User: Which surface does this nanobody cover on its target, the flavoprotein NrdI from Lactobacillales?

Target: MTTLRILYTSISGNTKEFVESLQAYAAKEHKIDTDLPLIDLTEISDVTPDHEETTPYFAFVPTYLSSSNGIKNGDDELLTEALGEYISYKDNRKFCLGVIGSGDPLYEDQYVLTARQYSEKFGFPVLADYEQGGNDKDVARIYLTLRSAAEKQSK

Starting nanobody: QVQLQESGGGLVAAGGSLRLSCAASGNTFRLLYMGWYRQAPGKERELVASIGRHGFSNYADSVKGRFTISRDNAKNTVYLAMASLKPEDTAVYYCAARLPGGPYPFISNPRAYDYWGQGTQVTVSS

The two are predicted to dock like this:
């Protein structure tokens, strides 16, 4: 596999910035070693047309809560559904290798809740997580995680 | 224009079951998400359950495991199967529907919905 495909949703822009950093990191690695895959990004929103996926992809989802202080006082999850709907279209769920979640550690028990809900609903694993907008160490770590998952699938 | 009509409400004993229906009519092909909200006396309207056209569904924590939302696209109808009903479930239940592209990205916000039914009363006696 020469390209890793990422479908993501982003409301605040933090997820978009992170996956763009992953893409830039993959491009640098590919220049050094052309066997290392590039990354292709697609943002999914509620205006995105339905499309049948026929090749493997990864899902990136943030978790949003109604309060920045986490769930100790019963904060409600702020629900976004566009990516989950897209994954539910026809056989799209069968091509998802896993989900990567972001969250705020102040969310405690609801940390990366949305990614965990996707894993429960669709059956694919939570492959990785990162805090808030992530950092350069998260980018390198998650690139390796995605490569490992894609290599396992191709066996 | 879309019209939503709820049915199936009523009086039921605690522990009982009800099935609500919401029929959508009019120009329904653009509807993206449909859902159920409820409003108890003195409280704000709150999300109960939602479902997209491809079946992706969400539930309020207070109803998980007891309520099931489903959607029949051929009939343009959404259902809410309510089991193990409690007095706290007493409320007016509203059907709602959402078009794509609105300014409110979160479906838990009632302002994200473009169309509303008139409501159906559910009363759970203790």
């Amino acid at each position: 596999m020469t390209t890793l495909r990422i479908l993501y949703t982003s409301i605040s822009g933090n997820t978009k910035e992170f996956v763009e950093s992953l893409q830039a990191y993959a491009a640098k690695e590919h220049k050094i070693d052309t066997d290392l895959p590039l990354i292709d990004l697609t943002e999914i929103s509620d205006v995105t047309p339905d499309h049948e996926e026929t090749t493997p992809y990864f899902a990136f989802v943030p978790t949003y809560l109604s309060s920045s202080n986490g769930i100790k006082n019963g904060d409600d999850e702020l629900l976004t559904e566009a990516l989950g709907e897209y994954i539910s279209y026809k056989d799209n769920r069968k091509f998802c290798l896993g989900v990567i979640g972001s969250g705020d550690p102040l969310y405690e028990d609801q940390y990366v809740l949305t990614a965990r809900q996707y894993s429960e609903k669709f059956g694919f694993p939570v492959l990785a997580d990162y805090e808030q907008g992530g950092n350069d160490k998260d980018v390198a770590r998650i690139y390796l995680t995605l490569r490992s998952a894609a290599e396992k699938q191709s066996k | 224009q879309v019209q939503l009509q709820e049915s199936g409400g009523g009086l039921v004993a605690a522990g009982g079951s009800l099935r609500l229906s919401c029929a959508a009519s009019g120009n329904t092909f653009r509807l993206l998400y449909m859902g159920w909200y409820r409003q108890a006396p003195g409280k704000e309207r709150e999300l109960v359950a939602s479902i997209g056209r491809h079946g992706f569904s969400n539930y309020a924590d207070s109803v998980k495991g007891r309520f099931t939302i489903s959607r029949d696209n051929a009939k343009n109808t959404v259902y809410l199967a309510m089991a193990s009903l409690k007095p706290e479930d007493t409320a007016v239940y509203y059907c709602a529907a959402r078009l794509p592209g609105g300014p409110y990205p979160f479906i838990s916000n009632p302002r994200a919905y473009d169309y509303w039914g008139q409501g159906t009363q559910v009363t759970v006696s203790s």

Reply: It covers an acidic surface formed by target Asp46, Asp50, Glu81 and Glu85, along with nonpolar Ile11, Leu78 and Leu79. All structures and outcomes here are predictions, untested by experiment. Numbering is sequential along each chain, not by an antibody scheme.

User: Each step changes the baseline, the best binder so far. Binder Phe56 in CDR2 lies against target Glu81, Gly84, Glu85, Tyr118, Lys121 and Phe122. Evaluate F56K: better binder, worse, or equivalent?

Reply: Predicted to be far worse, with no reliable pose. Lysine probably cannot replace the ring's broad packing against these helical residues.

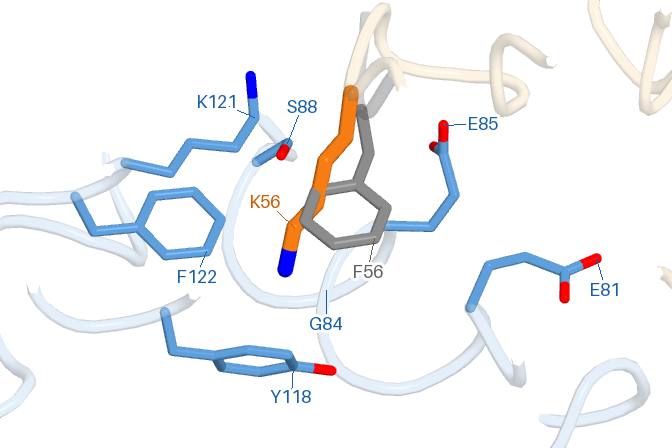
F56K overlaid on the earlier pose, old side chain gray and new orange, with target residues including Glu85 and Phe122 in blue. Dashes in these pictures mark polar contacts in a single prediction; the discussion ignores those that don't recur across predictions.

User: Binder Leu32 has no stable contact, while Arg98 forms a salt bridge with target Asp46. Is L32Q with R98V tighter or looser than the baseline?

Reply: Much looser, as modelled. Binder Gln32 grazes target Asp46, Val98 has no partner, and two CDR3 contacts vanish: binder Phe106 against target Thr80, and binder Ile107's backbone hydrogen bond with target Leu79. The lost charge pair may matter, but neither replacement is isolated.

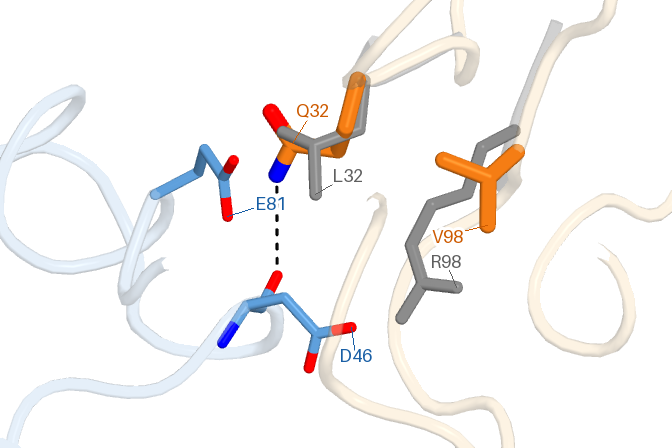
R98V and L32Q near target Asp46 and Glu81.

User: Binder Gly52 in CDR2 just brushes target Glu85. Will the target be bound less tightly after G52Q?

Reply: Yes, far less tightly in the prediction, and no dependable pose emerges. There may be no room for a side chain here.

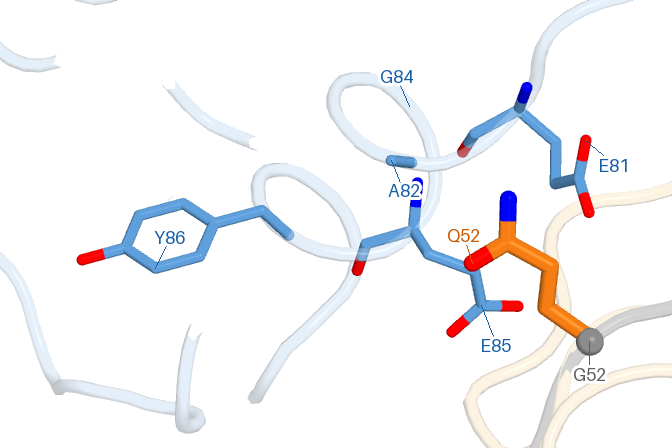
G52Q overlaid on the earlier pose, beside target Glu81 and Glu85.

User: Binder Tyr33 in CDR1 rests on target Glu81 and Glu85, as does binder Phe56. Is Y33W with F56W beneficial, detrimental, or neutral?

Reply: Predicted to be strongly detrimental. Binder Trp33 meets target Asp46, Glu81 and Ala82, while binder Trp56 keeps phenylalanine's contacts. Extra bulk may fit poorly, though the contacts give no clear explanation.

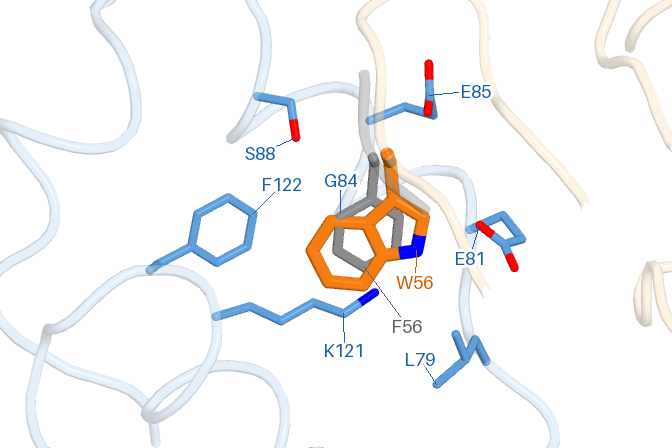
F56W among target Glu81, Glu85, Lys121 and Phe122.

User: Binder Arg30 has no lasting contact, and Ser57 skims target Lys121. Is R30S with S57D neutral for binding?

Reply: No, it's predicted to be beneficial, and both enter the baseline. Binder Asp57 gains a salt bridge and a backbone hydrogen bond to target Lys121, while binder Ser30 remains unengaged. Charge pairing is a plausible reason, although the replacements aren't separated.

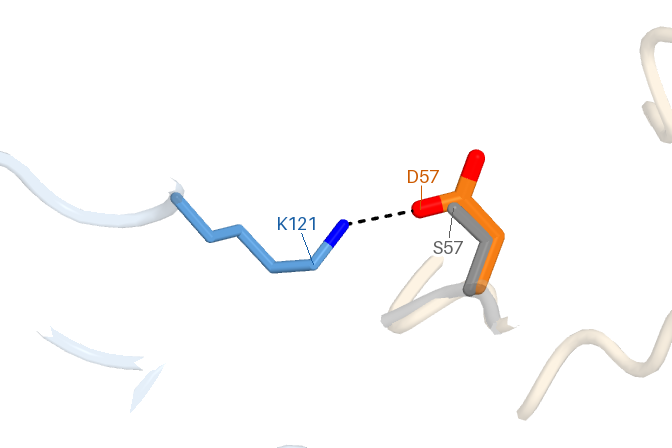
S57D beside target Lys121.

User: Binder Tyr33 contacts target Glu81 and Glu85, and binder Gly101 brushes target Asp46 and Val47. Should I expect Y33H with G101R to boost binding?

Reply: No, expect a steep decline. The pose shifts, and binder His33 retains only target Glu81. Binder Arg101 and Gly102 make backbone hydrogen bonds to target Asp46, but CDR3 loses its packing against target Thr80 and its backbone bond with Leu79, possibly outweighing those gains.

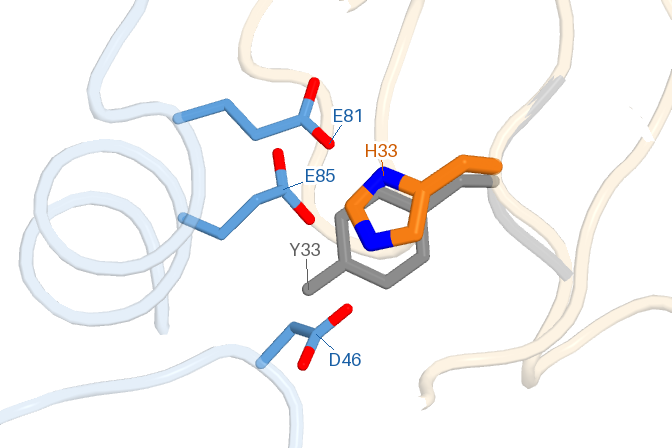
Y33H near target Asp46, Glu81 and Glu85.

User: Binder Ile51 scarcely reaches target Glu81. Does I51R make a better, worse, or equivalent binder?

Reply: A worse one, by prediction. Binder Arg51 finds no steady partner. Binder Leu32 gains contact with target Asp46, but binder Asp57 loses its salt bridge to target Lys121, suggesting an indirect disturbance of CDR2.

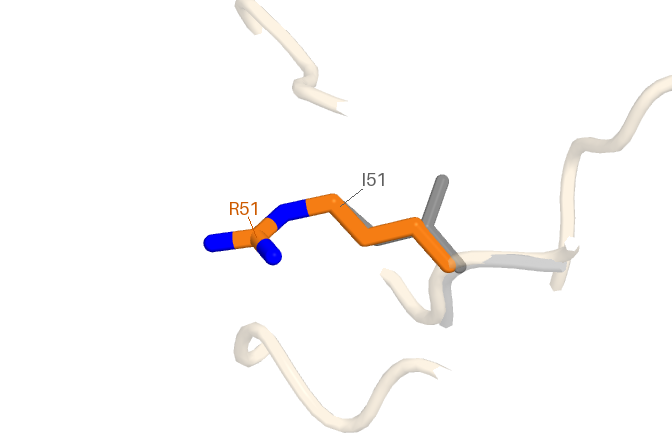
I51R, with no target residue close enough to draw.

User: Binder Leu99 has no consistent contact, and Ser108 lightly touches target Glu77, Leu78 and Leu79. Is L99Q with S108A tighter or looser than the baseline?

Reply: Looser, as computed. Neither new residue engages the target, and CDR3's packing against target Thr80 and backbone bond with Leu79 disappear. Either replacement might unsettle the loop.

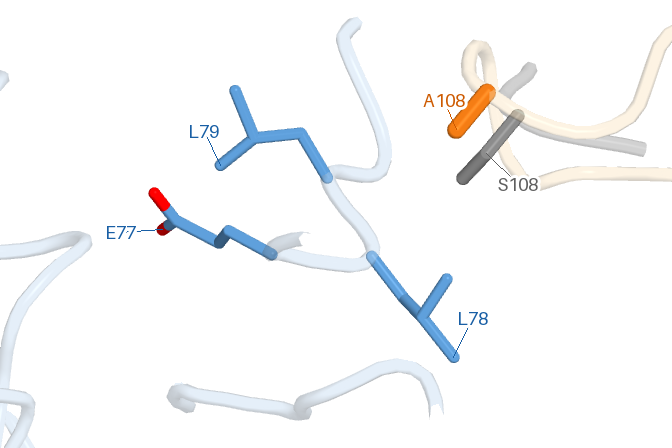
S108A beside target Glu77, Leu78 and Leu79.

User: Binder Gly52 now grazes target Glu81 and Glu85. Will binding be less tight after G52L?

Reply: Yes, predicted binding is far weaker, without a credible pose. Nonpolar leucine fares like polar glutamine, suggesting that glycine's small size or backbone flexibility is needed.

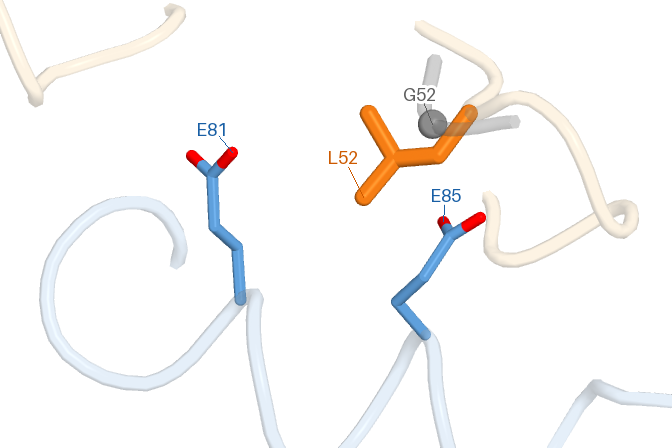
G52L near target Glu81 and Glu85.

User: Binder Phe56 occupies its helical patch, and Pro105 leans on target Ile11. Choose a label for F56W with P105R: beneficial, detrimental, or neutral.

Reply: Severely detrimental, as modelled. Binder Trp56 preserves the ring's contacts, but Arg105 only brushes target Leu78 and Leu79. Binder Phe106 leaves target Thr80, and binder Ile107 loses both packing and bonding with target Leu79. Proline may hold CDR3 in shape, though tryptophan could also contribute.

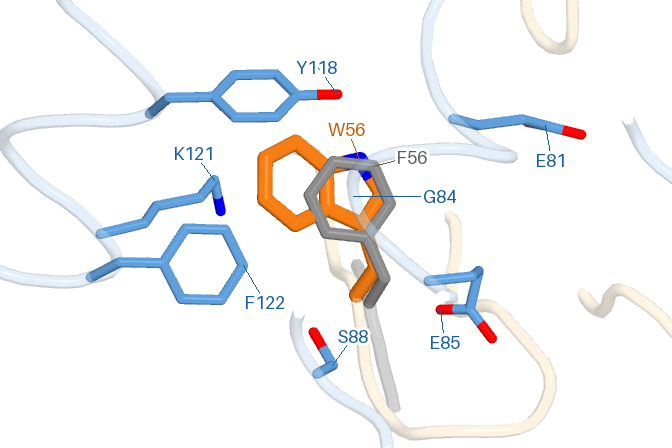
F56W among target Glu85, Tyr118, Lys121 and Phe122.

User: Binder Gly52 skims target Glu81 and Glu85, and binder Gly101 skims target Asp46 and Val47. Is G52A with G101N neutral?

Reply: No, it's predicted to be highly detrimental, leaving the pose uncertain. Even a methyl group may be too much at binder position 52, but G101N could share the blame.

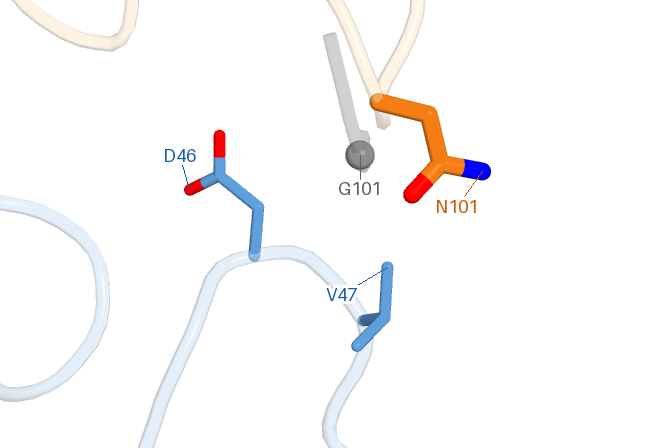
G101N near target Asp46 and Val47.

User: With binder Gly52 beside those glutamates and Pro105 against target Ile11, should I expect a boost from G52D with P105K?

Reply: No, expect a large decline. No trustworthy pose forms. Aspartate could add charge repulsion to crowding, although its effect can't be separated from losing proline.

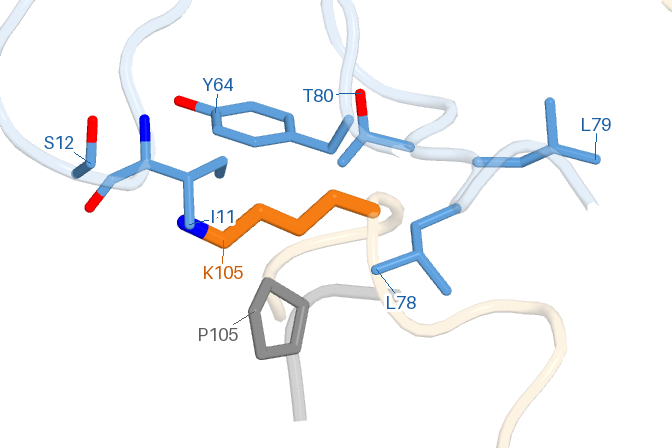
P105K overlaid on the earlier pose, near target Ile11, Tyr64 and Leu78.

User: Binder Gly55 grazes target Glu85, and binder Asn58 rests on target Leu79. Evaluate G55N with N58L: better, worse, or equivalent?

Reply: A better binder in the prediction, so both carry forward. Each position keeps its contact, and binder Ser50 gains a hydrogen bond to target Glu81. Leucine plausibly suits nonpolar target Leu79 better, but neither replacement can take sole credit.

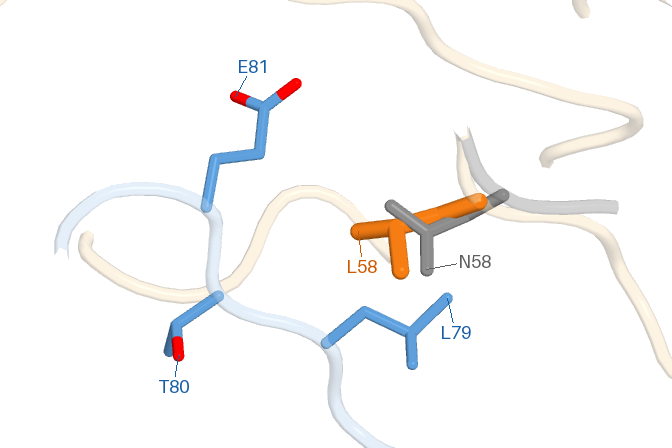
N58L beside target Leu79, Thr80 and Glu81.

User: Binder Tyr33 still lies against target Glu81 and Glu85. Is Y33S tighter or looser than the baseline?

Reply: Predicted to be tighter, and it joins the baseline. Binder Ser33 hydrogen-bonds to target Glu81, and binder Arg53 gains a salt bridge with target Asp50, although binder Asp57 loses its backbone bond to target Lys121. A compact hydrogen-bond donor probably suits this acidic spot better than a ring.

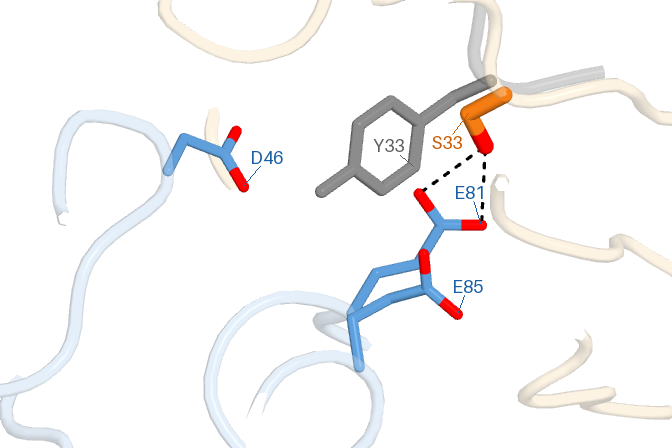
Y33S near target Asp46, Glu81 and Glu85.

User: Binder Ser33 bonds to target Glu81, while binder Phe106 nestles against target Ile11, Tyr64, Leu78 and Thr80. Will S33K with F106V loosen binding?

Reply: Yes, greatly, according to the prediction. Binder Lys33 forms a salt bridge with target Asp46, but binder Val106 reaches only target Leu78. Binder Arg53's salt bridge disappears, as does packing by binder Pro105 and Ser108. Valine may underfill the patch, and lysine may be too long.

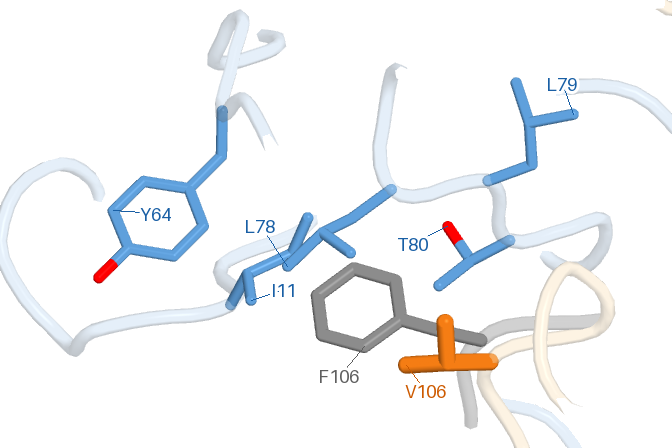
F106V among target Ile11, Tyr64, Leu78 and Thr80.

User: Binder Ser108 hydrogen-bonds to the backbone of target Glu77 and Leu79 and touches Leu78, while binder Ser33 holds target Glu81. Is S33Y with S108R beneficial, detrimental, or neutral?

Reply: Strongly detrimental, as computed. Binder Tyr33 regains its earlier packing, but Arg108 merely grazes target Glu77 and Leu79. Binder Ser50's hydrogen bond and Pro105's packing vanish. Lost hydrogen bonds probably outweigh relief of a like-charge approach between binder Asp61 and target Glu77.

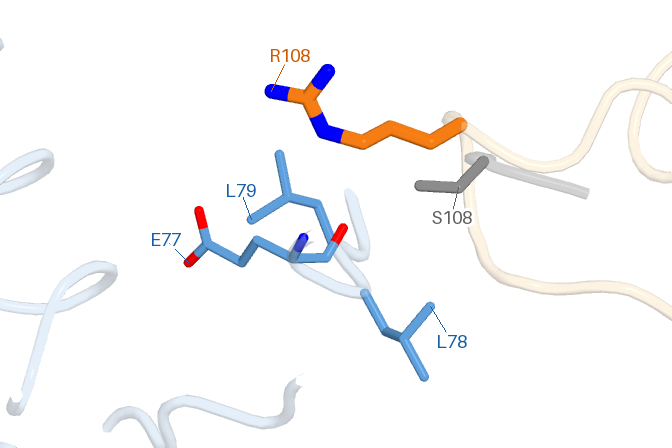
S108R beside target Glu77, Leu78 and Leu79.

User: Which design is best overall?

Reply: The one carrying R30S, Y33S, G55N, S57D and N58L. It is predicted to bind far better than the start, with a confidently modelled interface.

Its sequence: QVQLQESGGGLVAAGGSLRLSCAASGNTFSLLSMGWYRQAPGKERELVASIGRHNFDLYADSVKGRFTISRDNAKNTVYLAMASLKPEDTAVYYCAARLPGGPYPFISNPRAYDYWGQGTQVTVSS

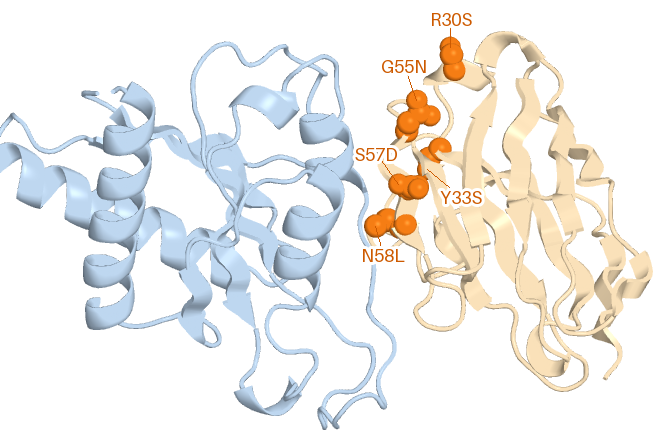
The whole final complex, target pale blue and binder pale orange, with side chains that differ from the start as orange spheres.

User: What does this target want from a binder?

Reply: The predictions favor phenylalanine at binder position 56, against the helical patch, and at 106, against target Ile11, Tyr64, Leu78 and Thr80. Nonpolar binder Leu58 and Ile107 cover target Leu79, and binder Pro105 covers target Ile11.

Around that packing, they favor well-placed polar groups. Binder Ser33 and Ser50 bond to target Glu81, binder Arg53 and His54 engage target Asp50, and binder Arg98 pairs with target Asp46 and Glu81. Acidic binder Asp57 complements target Lys121, while binder Ser108 bonds to the target's backbone.

They disfavor replacing binder Gly52, placing bulk at position 33, or disturbing CDR3's backbone bond with target Leu79. Acidity alone is a poor guide: every variant introducing lysine or arginine, alone or with another replacement, is predicted to bind worse.